Q: The target is a YlxR domain-containing protein from Bacillota: MKKRKIPMRKCVGCQEMMPKKSLLRVVITPDDETHIDTTGKKSGRGSYVCYDEECLNKAMKNKGLEKSLKAKINKEMYETIDYSIKRYNLLNKGNNEI

The starting antibody Fv, with heavy (HC) and light (LC) chains each numbered sequentially, is: VH: QVQLVQSGAEVKKPGSSVKVSCKASGGTSNNYSISWVRQAPGQGLEWMGWIFPILNLTNYAQKFQGRVIITADESSNTAYMELNSLKSEDTAVYYCAKPLDYDSDSRKYDFNIILAIWGQGTMVTVSS VL: DIVLTQTPLSLPVSLGDQASISCRSSQSLVNSDGNTYLHWYLQKPGQSPKLLIYKVSNRFSGVPDRFSGSGSGTDFTLKISRVEAEDLGVYFCSQSINGTYATFGAGTKLELK

A: All structures and binding effects here are computed predictions, not measurements.

Q: HC p.Asn31Val with LC p.Gly99Phe would impair recognition of the target. True?

A: True, predicted recognition is impaired. Val31 keeps asparagine's contact with target Thr80 and adds Tyr83, including a backbone hydrogen bond. Phe99 rests against target Leu90, which glycine only grazes. These gains don't explain the decline, and neither mutation is kept.

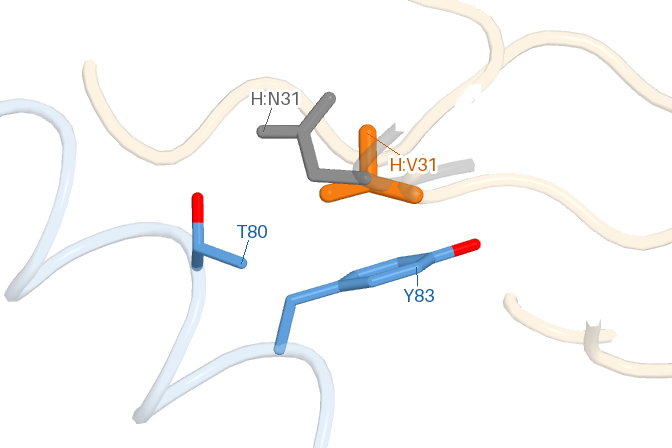
HC p.Asn31Val near target Thr80 and Tyr83, with the old side chain gray, the new orange and target residues blue. In every panel, a dashed line is a polar contact in that particular model; the text follows the consensus of the predictions, so the two can differ.

Q: Is binding preserved with HC p.Asn31Val and HC p.Asp101Ser?

A: No, predicted binding falls sharply, and the antibody cannot be placed reliably. In the baseline, Asn31 touches target Thr80 and Asp101 has no consistent contact. Asp101 might support CDR-H3's shape, but the pairing obscures the cause.

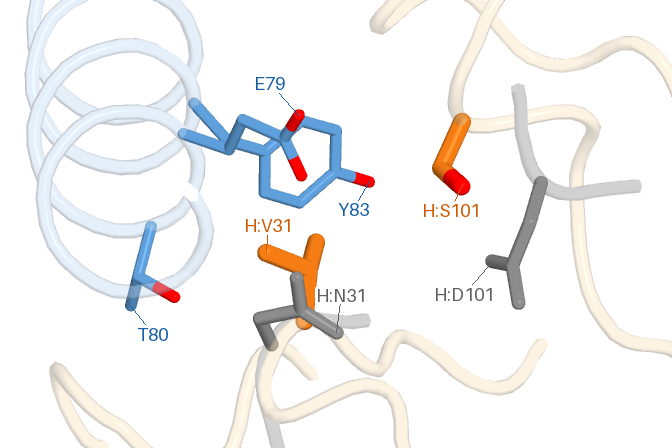
HC p.Asn31Val and p.Asp101Ser near target Glu79, Thr80 and Tyr83.

Q: Would a variant with HC p.Phe111Leu and LC p.Gly99Phe lose its grip?

A: No, its modelled grip tightens, making this the baseline. Leu111 keeps phenylalanine's contacts with target Tyr83 and Lys86 and the backbone hydrogen bond to Arg87, and now nestles against Arg87 too. Phe99 covers target Leu90. Better nonpolar fit may outweigh HC Lys108 approaching the like-charged target Lys86.

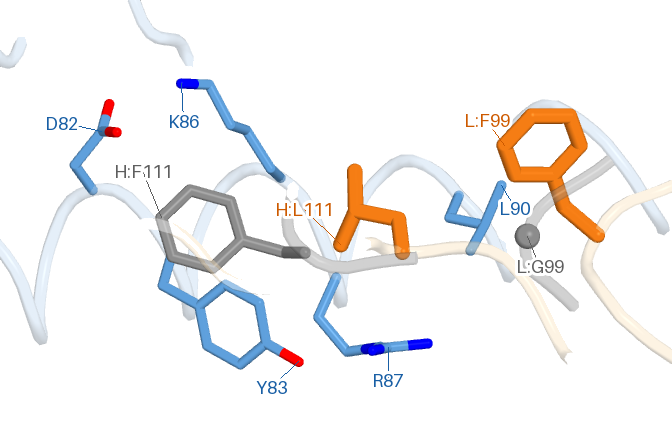
HC p.Phe111Leu and LC p.Gly99Phe near target Tyr83, Lys86, Arg87 and Leu90.

Q: Rate HC p.Leu55Gln with LC p.Thr100Arg: helps, hurts, or neutral?

A: Hurts badly in the prediction, leaving no dependable binding arrangement. Leu55 normally sits against target Thr38, Ser84 and Tyr88, and Thr100 against Leu90 and Leu91. Polar glutamine or long, charged arginine could disrupt these snug contacts.

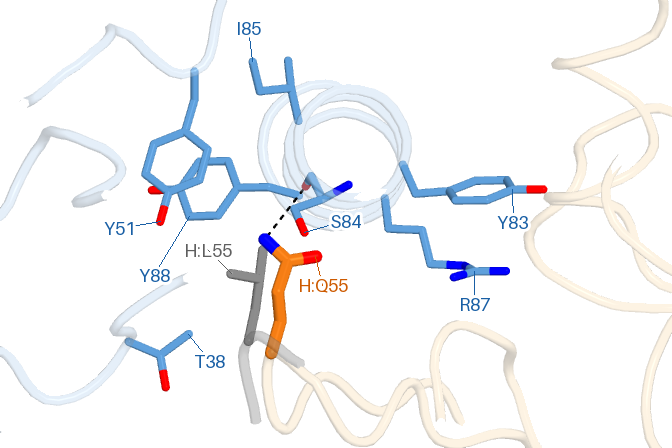
HC p.Leu55Gln near target Thr38, Ser84 and Tyr88.

Q: How would you describe the impact of HC p.Leu57Ile with HC p.Thr58Trp?

A: Strongly negative, most likely; the modelled placement becomes uncertain. Baseline Leu57 meets target Arg87, Tyr88 and Leu91, while Thr58 skims Leu91. Altered branching or tryptophan's bulk may distort CDR-H2.

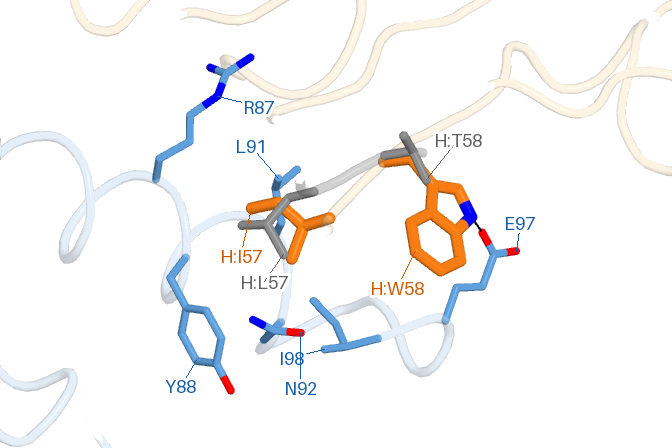
HC p.Leu57Ile and p.Thr58Trp near target Arg87, Tyr88 and Leu91.

Q: True or false: relative to the baseline, HC p.Asn31Val alone would favor binding.

A: False; predicted binding is essentially unaffected, so the baseline stands. Either side chain touches target Thr80. This tolerance casts suspicion on HC p.Asp101Ser in the second round, although the baseline differed there.

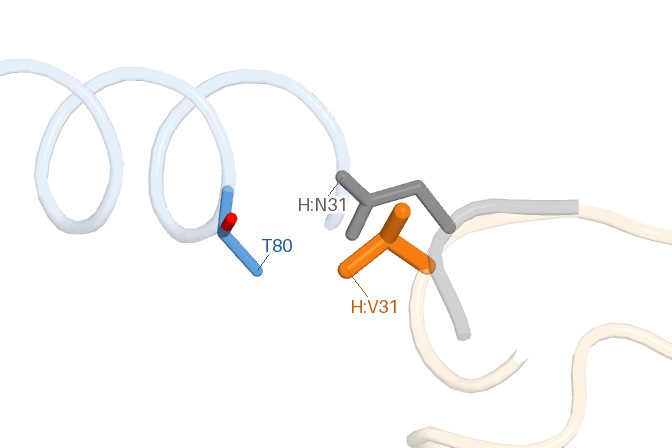
HC p.Asn31Val beside target Thr80.

Q: HC p.Ile54Thr would impair recognition. True?

A: True, severely, with no trustworthy complex predicted. Ile54 lies against Ile36 on a target strand. Threonine is shorter and carries a hydroxyl, so this hydrophobic pairing probably matters greatly.

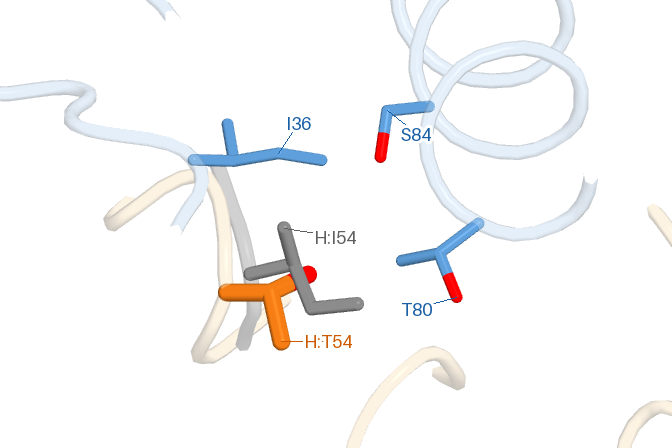
HC p.Ile54Thr near target Ile36, Thr80 and Ser84.

Q: Is binding preserved with HC p.Asn30Lys?

A: Preserved and improved in the prediction, so it joins the baseline. Neither residue consistently touches the target, but HC Asn31 gains contact with target Tyr83, and HC Ile54 with Thr80. The benefit seems indirect, perhaps through loop positioning.

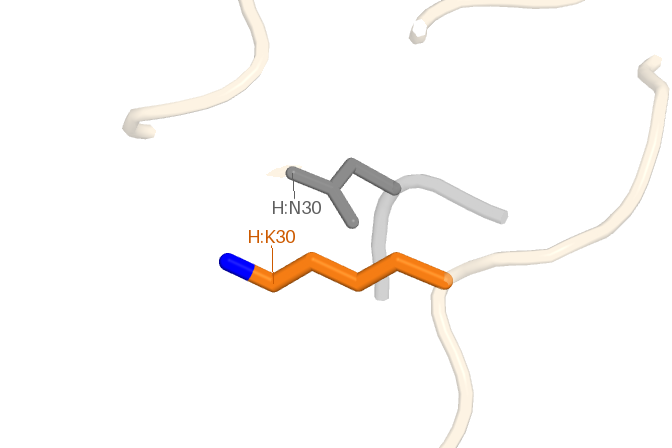
HC p.Asn30Lys, with no target residue close enough to show.

Q: Would HC p.Leu111Phe with LC p.Phe99Tyr loosen the grip?

A: Yes, the computed grip loosens. Phe111 adds target Leu90 but loses the backbone hydrogen bond to Arg87. Tyr99 keeps target Leu90 but loses Ile98. HC Ile54, Leu57 and Asn59 also each shed a contact, suggesting a shifted fit.

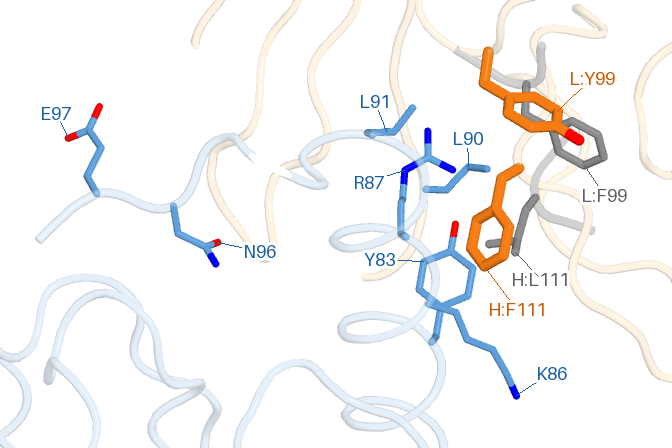
HC p.Leu111Phe and LC p.Phe99Tyr near target Tyr83, Lys86, Arg87 and Leu90.

Q: Rate HC p.Leu111Phe by itself.

A: Hurts, as modelled. The backbone hydrogen bond survives, yet both this residue and HC Leu57 stop packing against target Arg87. Leucine's smaller, flexible side chain appears to fit beside the arginine better than a flat ring.

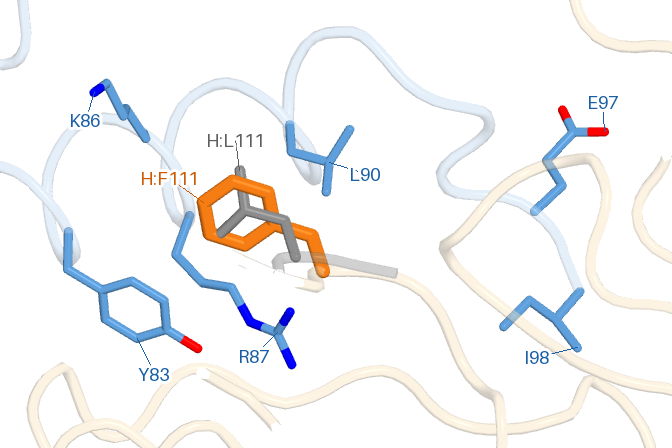
HC p.Leu111Phe near target Tyr83, Lys86 and Arg87.

Q: What is the impact of HC p.Ser33Thr with HC p.Pro99Leu?

A: Positive, the predictions suggest, and both enter the baseline. Where serine only brushes target Tyr83 and Arg87, Thr33 hydrogen-bonds to Tyr83. Leu99 lightly touches target Arg87, unlike proline, and HC Asp101 now reaches Tyr83. Engaging that tyrosine may help, though credit cannot be divided.

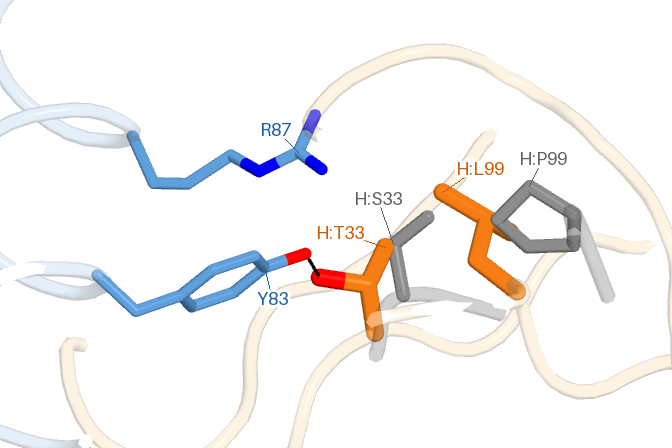
HC p.Ser33Thr and p.Pro99Leu near target Tyr83 and Arg87.

Q: True or false: HC p.Thr28Ile with LC p.Ser32Asn would favor binding.

A: False; expected binding holds level, and neither is adopted. Ile28 loses threonine's faint contact with target Glu76, and LC position 32 has no regular partner either way. Both look peripheral.

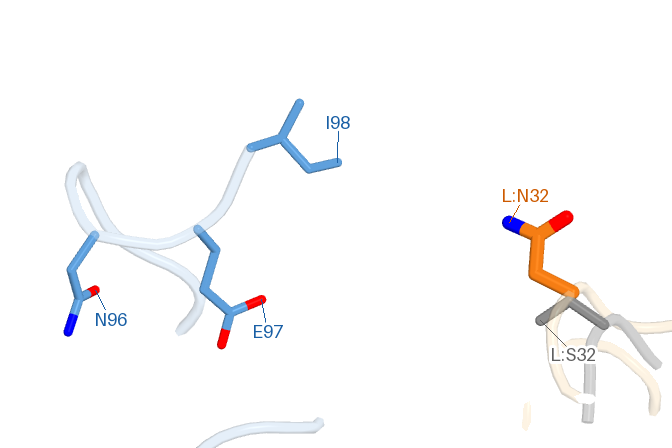
LC p.Ser32Asn near target Asn96, Glu97 and Ile98.

Q: HC p.Tyr32Asn, p.Leu57Ile and p.Leu111Pro together would impair recognition. True?

A: True, recognition is predicted to suffer. Asn32 gains target Tyr83, but Ile57 loses Arg87 and Leu91. Pro111 touches only target Leu90, giving up Tyr83, Lys86 and Arg87. Proline has no backbone NH and constrains the loop, which may explain the missing hydrogen bond to Arg87.

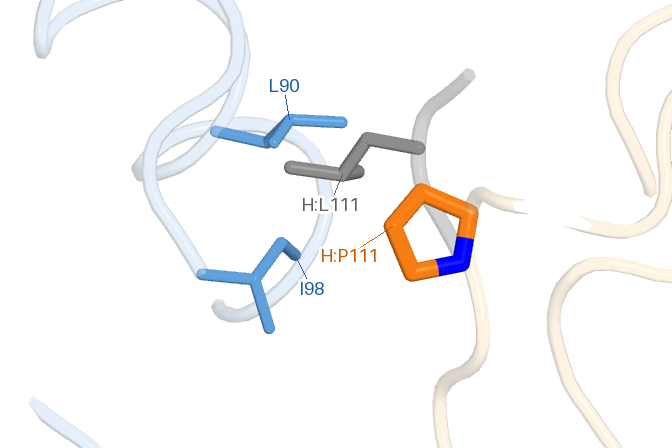
HC p.Leu111Pro near target Leu90 and Ile98, with the old binder laid onto the new pose.

Q: Is binding preserved with HC p.Asn31Val, HC p.Asp105Tyr and LC p.Val30Leu?

A: Preserved and improved, by computation; all three join the baseline. None of these positions holds a lasting target contact before or after, though HC Tyr32 now meets target Thr80. The contacts don't reveal which mutation helps.

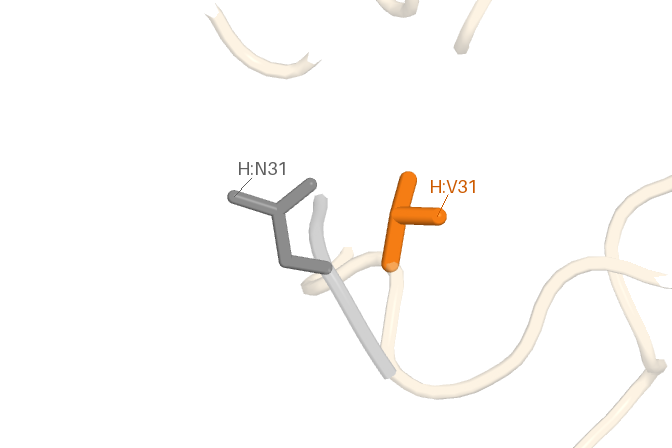
HC p.Asn31Val, with the old binder laid onto the new pose and no target residue close enough to show.

Q: Would HC p.Leu57Tyr with HC p.Asn59His cost the antibody grip?

A: Yes, its predicted grip slackens. Tyr57 keeps target Tyr88 and Leu91 and hydrogen-bonds to Asn92, but loses Arg87. His59 touches target Leu91 as asparagine does. The new hydrogen bond may not repay the lost packing.

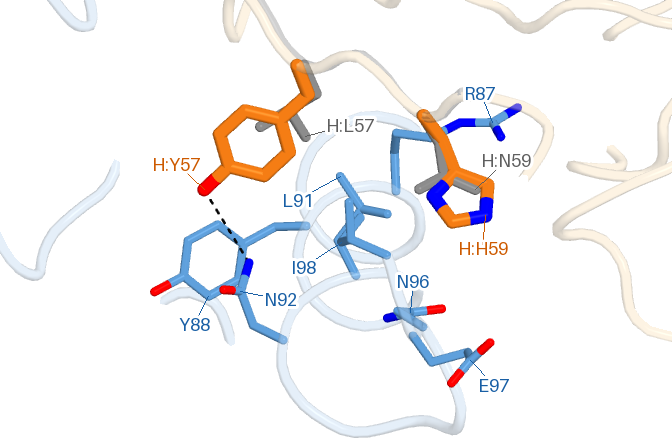
HC p.Leu57Tyr and p.Asn59His near target Arg87, Tyr88, Leu91 and Asn92.

Q: Rate HC p.Tyr32Phe with HC p.Leu57Ala.

A: Hurts, according to the prediction. Lacking the hydroxyl, Phe32 loses tyrosine's hydrogen bond to target Thr80, along with its packing against Thr80 and Tyr83. Little Ala57 scarcely reaches target Leu91 and abandons Arg87 and Tyr88. Either loss could be responsible.

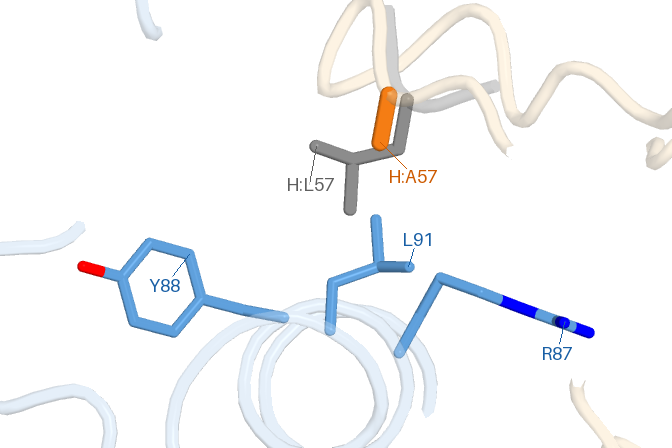
HC p.Leu57Ala near target Arg87, Tyr88 and Leu91.

Q: How would you describe the impact of LC p.Thr100Gln with LC p.Tyr101Phe?

A: Negligible in the model, so the baseline remains. Gln100 trades threonine's packing against target Leu90 and Asn95 for a hydrogen bond to Leu90's backbone, apparently an even exchange. Neither ring at 101 engages the target steadily.

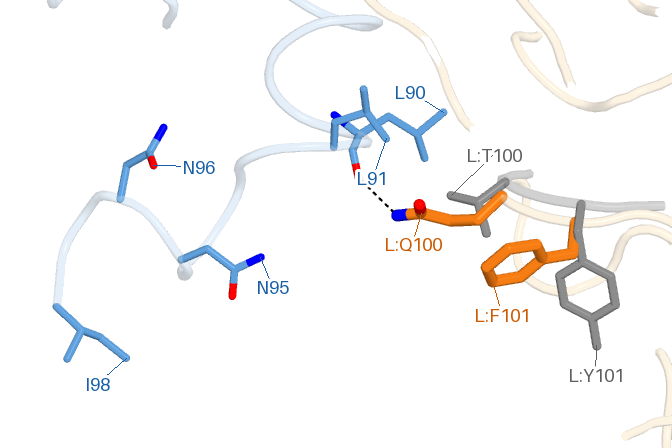
LC p.Thr100Gln and p.Tyr101Phe near target Leu90, Leu91 and Asn95.

Q: True or false: LC p.Tyr101Thr would favor binding.

A: False; predicted binding stays about the same, and it is not kept. Neither residue makes a persistent target contact, so the ring seems dispensable.

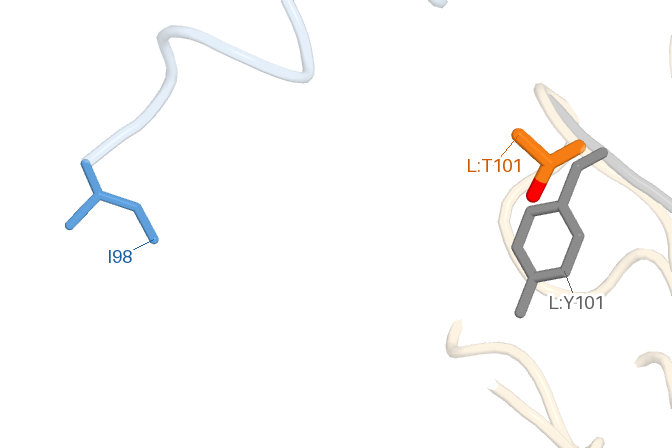
LC p.Tyr101Thr near target Ile98.

Q: Which design is best overall?

A: The one from round fourteen, predicted to bind far better than the start, with a confidently modelled interface. It carries HC p.Asn30Lys, p.Asn31Val, p.Ser33Thr, p.Pro99Leu, p.Asp105Tyr and p.Phe111Leu, plus LC p.Val30Leu and p.Gly99Phe: VH: QVQLVQSGAEVKKPGSSVKVSCKASGGTSKVYTISWVRQAPGQGLEWMGWIFPILNLTNYAQKFQGRVIITADESSNTAYMELNSLKSEDTAVYYCAKLLDYDSYSRKYDLNIILAIWGQGTMVTVSS VL: DIVLTQTPLSLPVSLGDQASISCRSSQSLLNSDGNTYLHWYLQKPGQSPKLLIYKVSNRFSGVPDRFSGSGSGTDFTLKISRVEAEDLGVYFCSQSINFTYATFGAGTKLELK

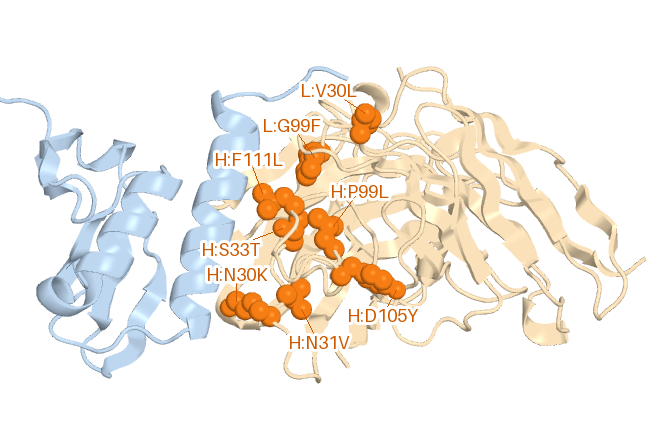
The final complex, with the target pale blue, the binder pale orange and side chains that differ from the start as orange spheres.

Q: What does this target want from a binder?

A: The predictions favor close nonpolar packing along the target helix from Glu79 to Leu91 and onto nearby Ile36 and Thr38. HC Trp50 and Phe52 supply rings beside target Arg87, while aliphatic HC Ile54, Leu55 and Leu57 cover target Ile36, Thr38, Tyr88 and Leu91. At HC 111, leucine is favored, with a backbone hydrogen bond to target Arg87. LC Phe99 covers target Leu90.

Hydrogen-bonding side chains complete the modelled interface: HC Tyr32 to target Thr80, HC Thr33 and Asp101 to Tyr83, and HC Tyr109 to Glu79. LC 100 appears to accept threonine or glutamine, and LC 101 is permissive.

The clearest things to avoid are threonine at HC 54 and phenylalanine at HC 111, each unfavorable alone. Replacing HC Tyr32, Leu55, Leu57 or Asp101, or introducing proline at HC 111 or arginine at LC 100, also looks risky, though that evidence comes only from combined mutations.